Mutating a minibinder against a Streptococcus 4'-phosphopantetheinyl transferase

The target is 4'-phosphopantetheinyl transferase from an unclassified Streptococcus.

Target sequence, possibly one domain: MIYGHGIDIQNFERTRVLLEKYDSIMVDLIYTENEWKFIKQCNTDCIFRATLLFSLKESASKALGTGFRGIKYSDIEIKIEKQAYILNIKEGLFKDNFNALLSFTCDRNNIYTSVILEVEYE

Starting binder: SRPKRLALLIFEEVDKVLPGNPAIQDAIENVEDYPRSITRVPIKATLKMAGVELTSRIGNLVEDVLDGDEDAAEAIMDEVRKVQ

The predicted pose of the binder on its target:
Amino acid sequence: MIYGHGIDIQNFERTRVLLEKYDSIMVDLIYTENEWKFIKQCNTDCIFRATLLFSLKESASKALGTGFRGIKYSDIEIKIEKQAYILNIKEGLFKDNFNALLSFTCDRNNIYTSVILEVEYE
Amino acid sequence: SRPKRLALLIFEEVDKVLPGNPAIQDAIENVEDYPRSITRVPIKATLKMAGVELTSRIGNLVEDVLDGDEDAAEAIMDEVRKVQ
């Protein structure tokens, strides 16, 4: 059963500027320690990774129907497993267990993300 | 738009606490060009820079500002005024 769907667009240059201006404040606000390690591993893709993960969290918050009321960015964590992006919602925040379906694309300037949250029948 | 005007008011209040800060000036200069989904970050970041603790209550007020709630923006600005 589909619980919700969210979409989001984020600009690479705007993300870069915000990270420069706010530095550790934005990093600590948005990314988990594991996510930031993933972002920093790339020499040329750091802004791509940062923008993608930020946009996926925005899309997830819309799919949840909450925005960021009662949840933090760190309650939504993206991990890489076997070259796939996996989105997890912190256990215990919601009654339901979610399966997240992710999609994204980009052009020169922006990344576009989509998150569908499904709930499993018991 | 209303959410952007409210964000601008918050940034201007923080500017009184941290005058001349480049990140605050950037937020003031660019808020009209922010997409709605990105506006949350400069609001929360500038509040933290000003010394406002980002509690659940503050987080919920920020979401209300993004929905155009003028009372929520005033409540946030009151928190900024309390720091100084």

Every statement about binding rests on a prediction, with structures and outcomes alike computed rather than measured.

Step 1. What does T46->G do in the binder's helix 3? Result: Predicted affinity stays about level with the starting design, which remains the reference, meaning the best design so far. Threonine rests against target Y22, while glycine has no steady partner. That contact seems dispensable, though gains elsewhere may offset its loss.

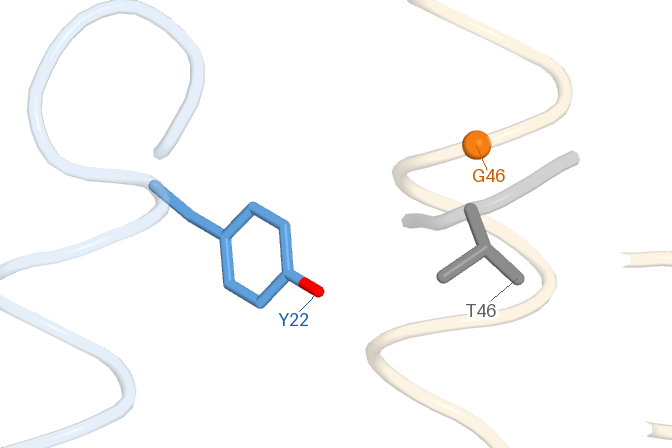
T46->G beside target Y22, with the old side chain gray, the new one orange and target residues blue. Throughout, dashed lines are the polar contacts of just the one model drawn; the text follows the consensus of the predictions, so the two can differ.

Step 2. How does the binder respond to D64->Q in helix 4? Result: Predicted affinity falls sharply. Aspartate forms a salt bridge with R69 in a target loop, whereas neutral glutamine makes no lasting contact. Binder E63 also loses its backbone hydrogen bond to that arginine, so a looser hold on it is the likely cause.

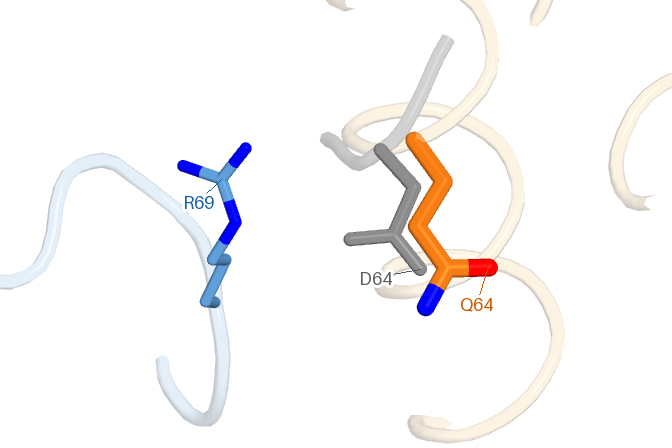
D64->Q shown with target R69.

Step 3. What happens when G59->I adds a side chain to binder helix 4? Result: The mutation lowers predicted affinity. Glycine only grazes target F68, while isoleucine lies against target K72. A charged lysine may offer this hydrophobic group little, and contacts also rearrange as far away as binder helix 2.

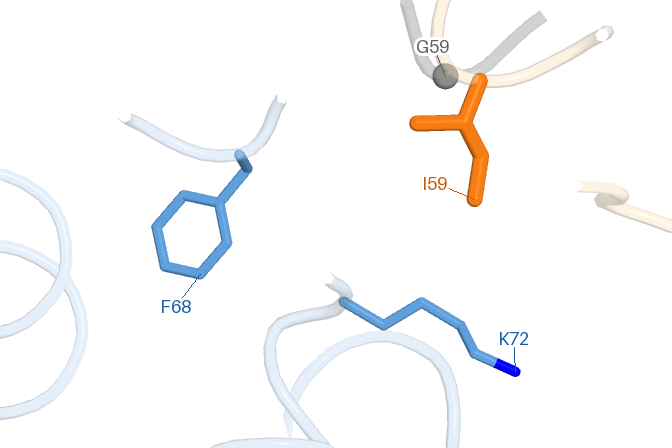
G59->I near target F68 and K72.

Step 4. What follows from A23->W in binder helix 2? Result: Predicted affinity falls. Alanine fits against target K21 and Y22, and its backbone hydrogen-bonds to the tyrosine. Tryptophan keeps only the lysine contact, suggesting that its bulk prevents the backbone's close approach.

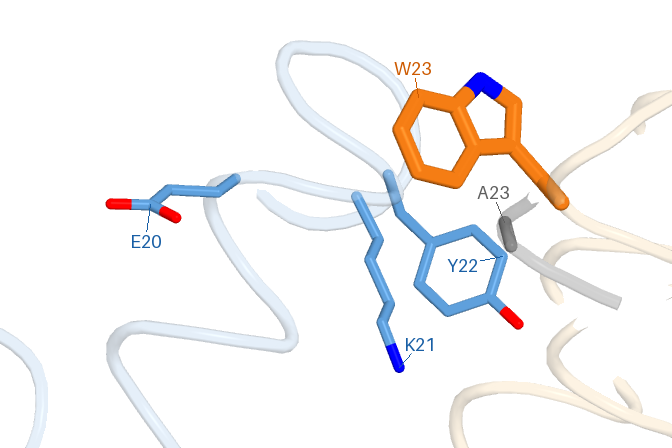
A23->W with target E20, K21 and Y22.

Step 5. How does R40->Y in binder helix 3 fare? Result: There is a large fall in predicted affinity. Arginine forms a salt bridge with target E58, lies against target F68 and Y73, and hydrogen-bonds to the latter. Tyrosine retains only the packing with target Y73, and has no positive charge to pair with the glutamate.

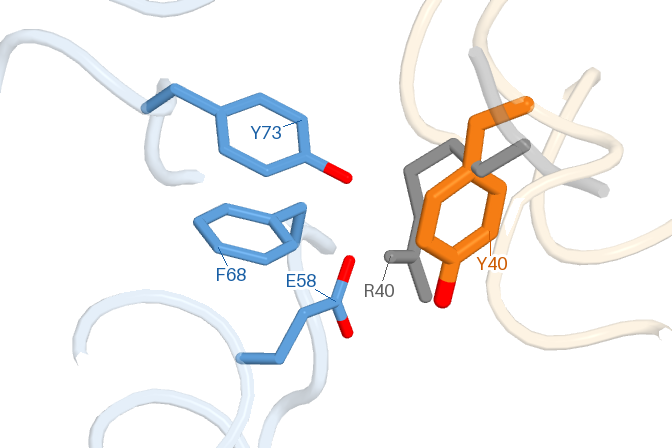
R40->Y among target E58, F68 and Y73.

Step 6. What about R40->I at the same binder position? Result: Predicted affinity falls far below the reference. Isoleucine also touches only target Y73, giving up the salt bridge, the hydrogen bond and the contact with target F68. Together, the two replacements suggest that this site needs arginine's combination of reach and charge.

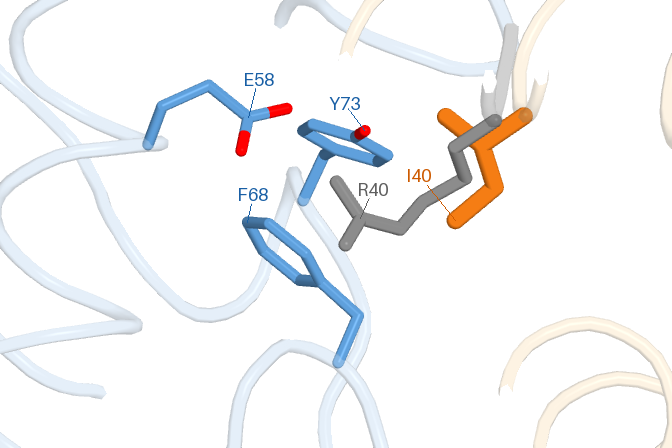
R40->I among target E58, F68 and Y73.

Step 7. What is the effect of N60->Q in binder helix 4? Result: Predicted affinity drops. Asparagine hydrogen-bonds to the backbone of target G70, whereas glutamine merely brushes target R69 and G70. Both carry an amide, but the extra methylene probably puts it out of position.

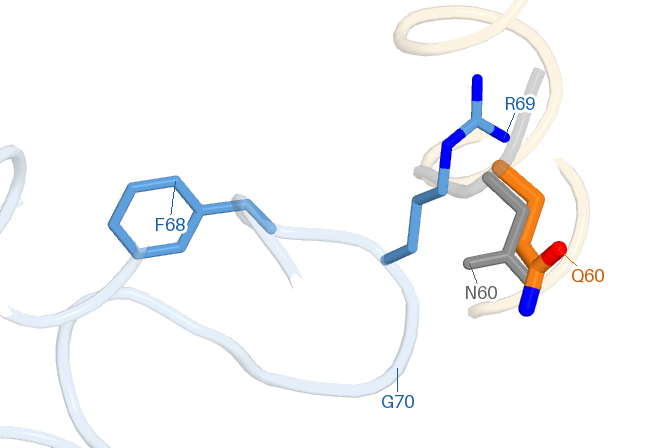
N60->Q beside target F68, R69 and G70.

Step 8. Where does E63->Y in helix 4 leave the binder? Result: Its predicted affinity falls. Like glutamate, tyrosine lies against target F68 and R69 and hydrogen-bonds to the F68 backbone, and it also reaches target G67. However, the backbone hydrogen bond to target R69 disappears, along with a negative charge beside that arginine. These losses may outweigh the added packing.

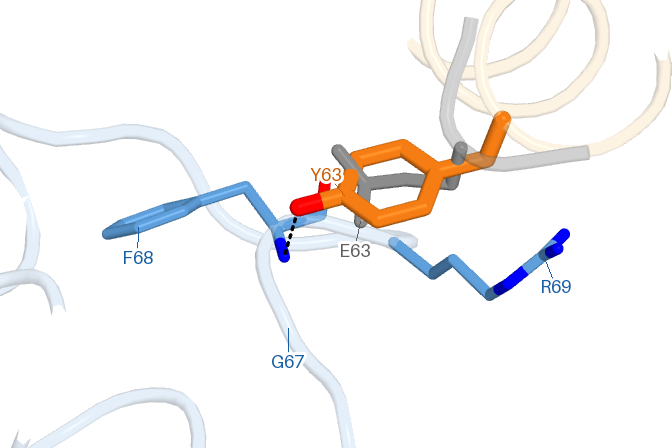
E63->Y with target G67, F68 and R69.

Step 9. What does D64->L do in binder helix 4? Result: Predicted affinity is essentially unchanged, and the reference stays. The salt bridge to target R69 goes, but leucine settles against the same arginine. Packing may therefore substitute for charge pairing here, whereas glutamine supplies neither.

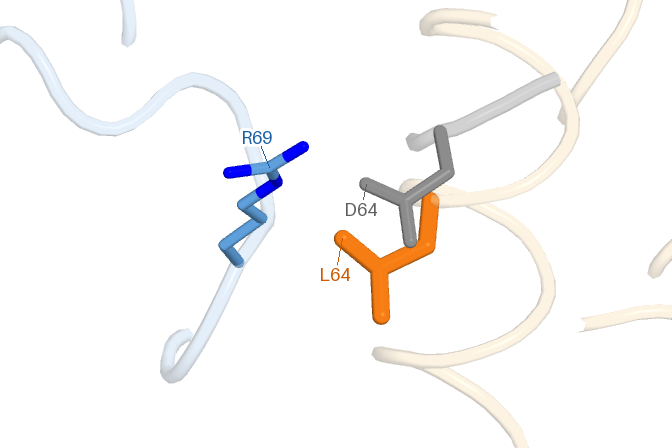
D64->L shown with target R69.

Step 10. How does A23->I in binder helix 2 compare with the reference? Result: Predicted affinity falls. Isoleucine still touches target Y22 but loses the backbone hydrogen bond to it and the contact with target K21. As with tryptophan, the side chain may be too large for alanine's close fit.

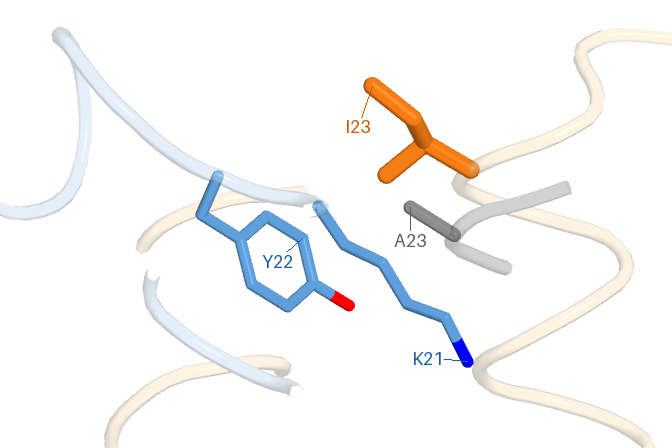
A23->I beside target K21 and Y22.

Step 11. What comes of I38->N in binder helix 3? Result: Predicted affinity rises, and this design becomes the reference. Isoleucine sits against target R14 and F54. Asparagine keeps the phenylalanine contact and hydrogen-bonds to target Q10 and E58, while binder D26 gains a salt bridge with target K21. A small amide may suit these partly polar surroundings better.

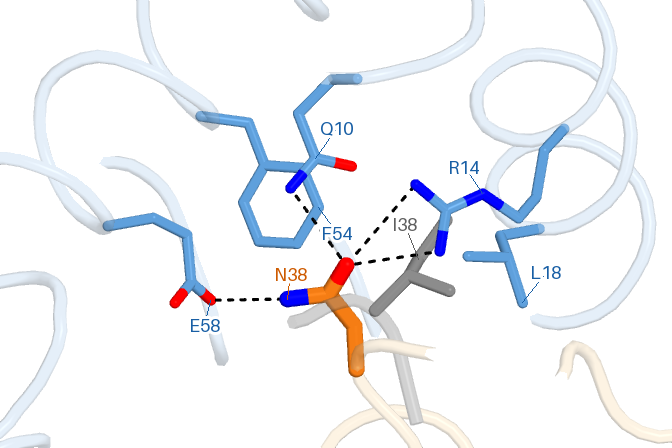
I38->N among target Q10, R14, L18, F54 and E58.

Step 12. With binder N38 in place, what does T46->V in helix 3 do? Result: Predicted affinity rises, and the mutation is carried forward. Threonine only skims target Y22 in the reference, as does valine, so direct contacts do not explain the gain. Elsewhere, binder E32 gains a salt bridge with target R14, and binder N38 loses its hydrogen bond to target Q10.

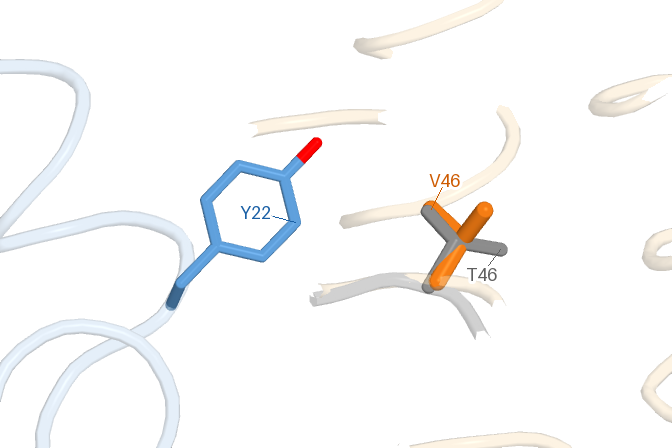
T46->V beside target Y22.

Step 13. What if N38->I returns the binder's original residue while V46 stays? Result: Predicted affinity falls, so asparagine is kept. By now it only lightly touches target Q10, R14 and L18, while isoleucine packs against target R14, L18 and F54. Asparagine is thus favored even without its earlier hydrogen bonds. The cause may be indirect, since the reversal loses salt bridges to target K21 and R14.

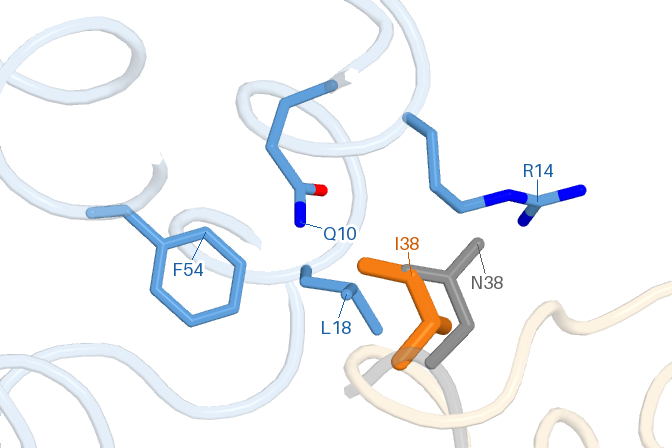
N38->I among target Q10, R14, L18 and F54.

Step 14. How does R36->T in binder helix 3 turn out? Result: Predicted affinity falls steeply. Arginine sits near the like charge of target R69, and threonine has no steady target contact. Removing a repulsion would ordinarily help, so local contacts do not explain this. Lost interactions elsewhere, including binder D26's salt bridge with target K21, may contribute.

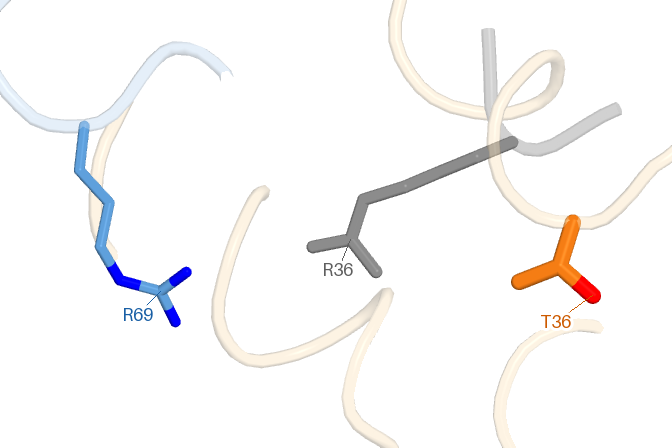
R36->T shown with target R69.

Step 15. What happens with D67->E in binder helix 4? Result: The mutation brings a fall in predicted affinity. Aspartate forms a salt bridge with target R69, which glutamate hardly contacts. The charge is the same, so the longer side chain probably places it less well.

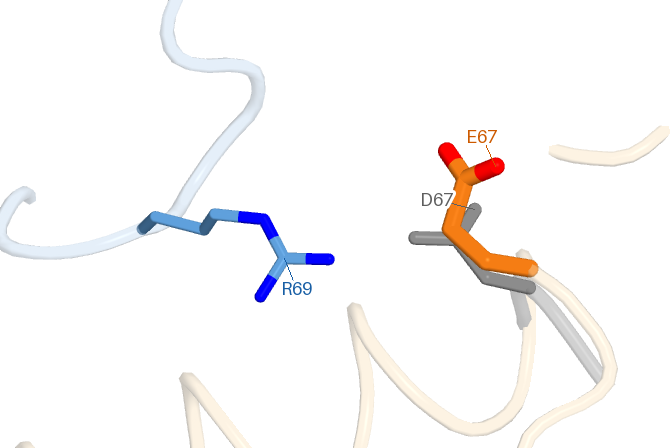
D67->E beside target R69.

Step 16. What does P35->E do in the binder loop before helix 3? Result: Predicted affinity drops a long way. Proline grazes target I9 and Q10. Glutamate makes a salt bridge with target R14, but binder E32 loses its own bridge to that residue and the binder shifts on the target. Proline's rigidity may help hold the binding arrangement.

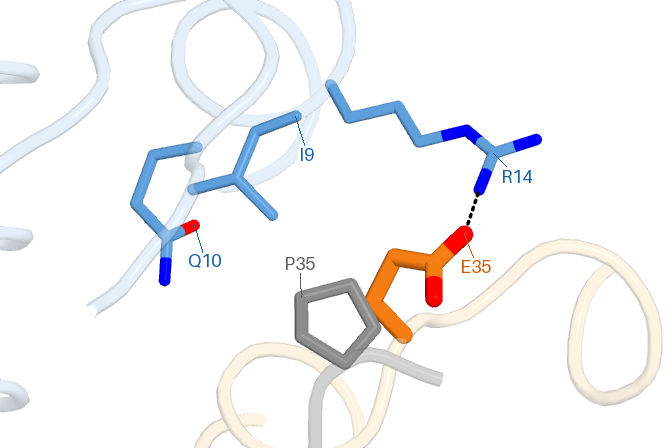
P35->E near target I9, Q10 and R14.

Step 17. How does the binder take A45->G in helix 3? Result: Predicted affinity falls. Alanine's methyl group rests on target Y22, while glycine makes only glancing contact with target Y22, I25, M26 and L29. Lost packing and glycine's weaker tendency to form helices are both plausible causes.

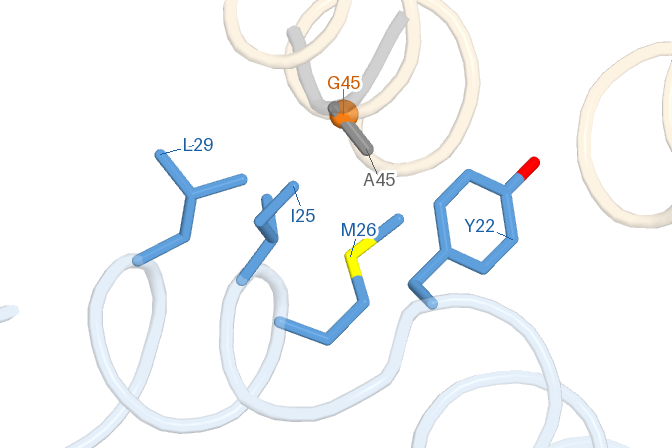
A45->G with target Y22, I25, M26 and L29.

Step 18. What is the outcome of D64->V in binder helix 4? Result: Predicted affinity falls heavily. The salt bridge with target R69 gives way to a faint touch, and bridges to target K21 and R14 also go. Valine may be too short to pack as leucine does, though the two are tested on different references.

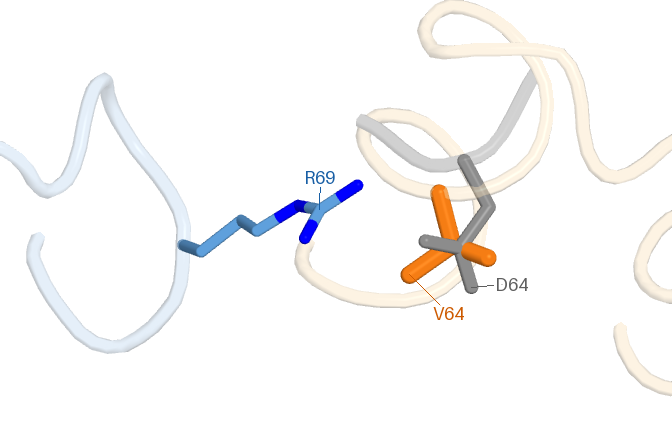
D64->V shown with target R69.

Step 19. What follows from P42->I in binder helix 3? Result: Predicted affinity rises, giving a new reference. Isoleucine keeps proline's contact with target Y22 and adds target L18, while neighboring binder V41 gains contacts with target L18 and I30. Fuller coverage of this hydrophobic patch probably accounts for the rise.

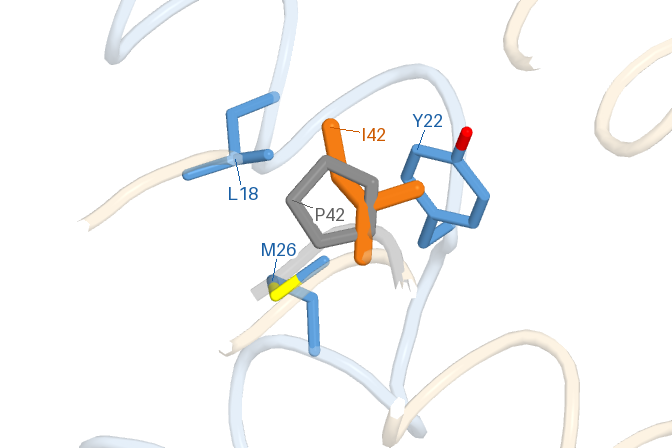
P42->I among target L18, Y22 and M26.

The best design overall carries I38->N, P42->I and T46->V. Its interface is confidently modelled, and its predicted affinity is far above that of the start.

Final binder: SRPKRLALLIFEEVDKVLPGNPAIQDAIENVEDYPRSNTRVIIKAVLKMAGVELTSRIGNLVEDVLDGDEDAAEAIMDEVRKVQ

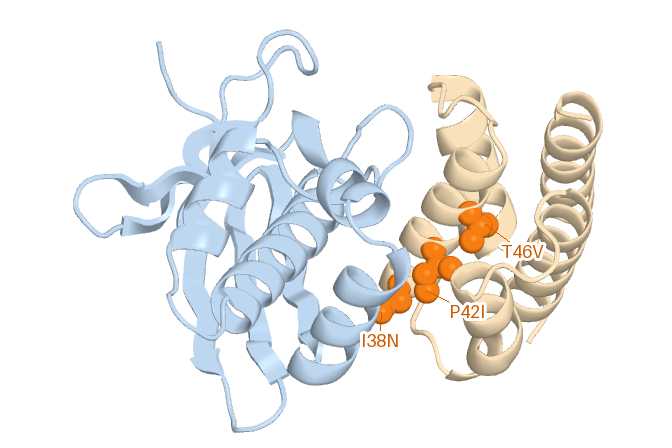
The final complex, with the target pale blue, the binder pale orange and side chains that differ from the start as orange spheres.

What does this target want from a binder? In binder helix 3, the predictions favor arginine at 40 to engage target E58, F68 and Y73. Nonpolar binder residues V41, I42, A45 and M49 cover the patch around target L18, Y22 and I25, although positions 41 and 49 are untested. Asparagine is preferred to isoleucine at binder position 38, and valine to threonine at 46, for less clear reasons.

Along the target loop from F68 to G70, the predictions favor precisely placed polar groups: binder N60, E63, D64 and D67. Leucine is tolerated at binder position 64, where it maintains contact with target R69. Against target Y22, they favor a small alanine at binder position 23.

The modelled outcomes argue against adding bulk at binder positions 23 and 59, lengthening the side chains at 60 and 67, and trimming 45 to glycine. The largest predicted losses come from the replacements tried for binder P35, R36 and R40, and from mutations at 64 that lose their hold on target R69.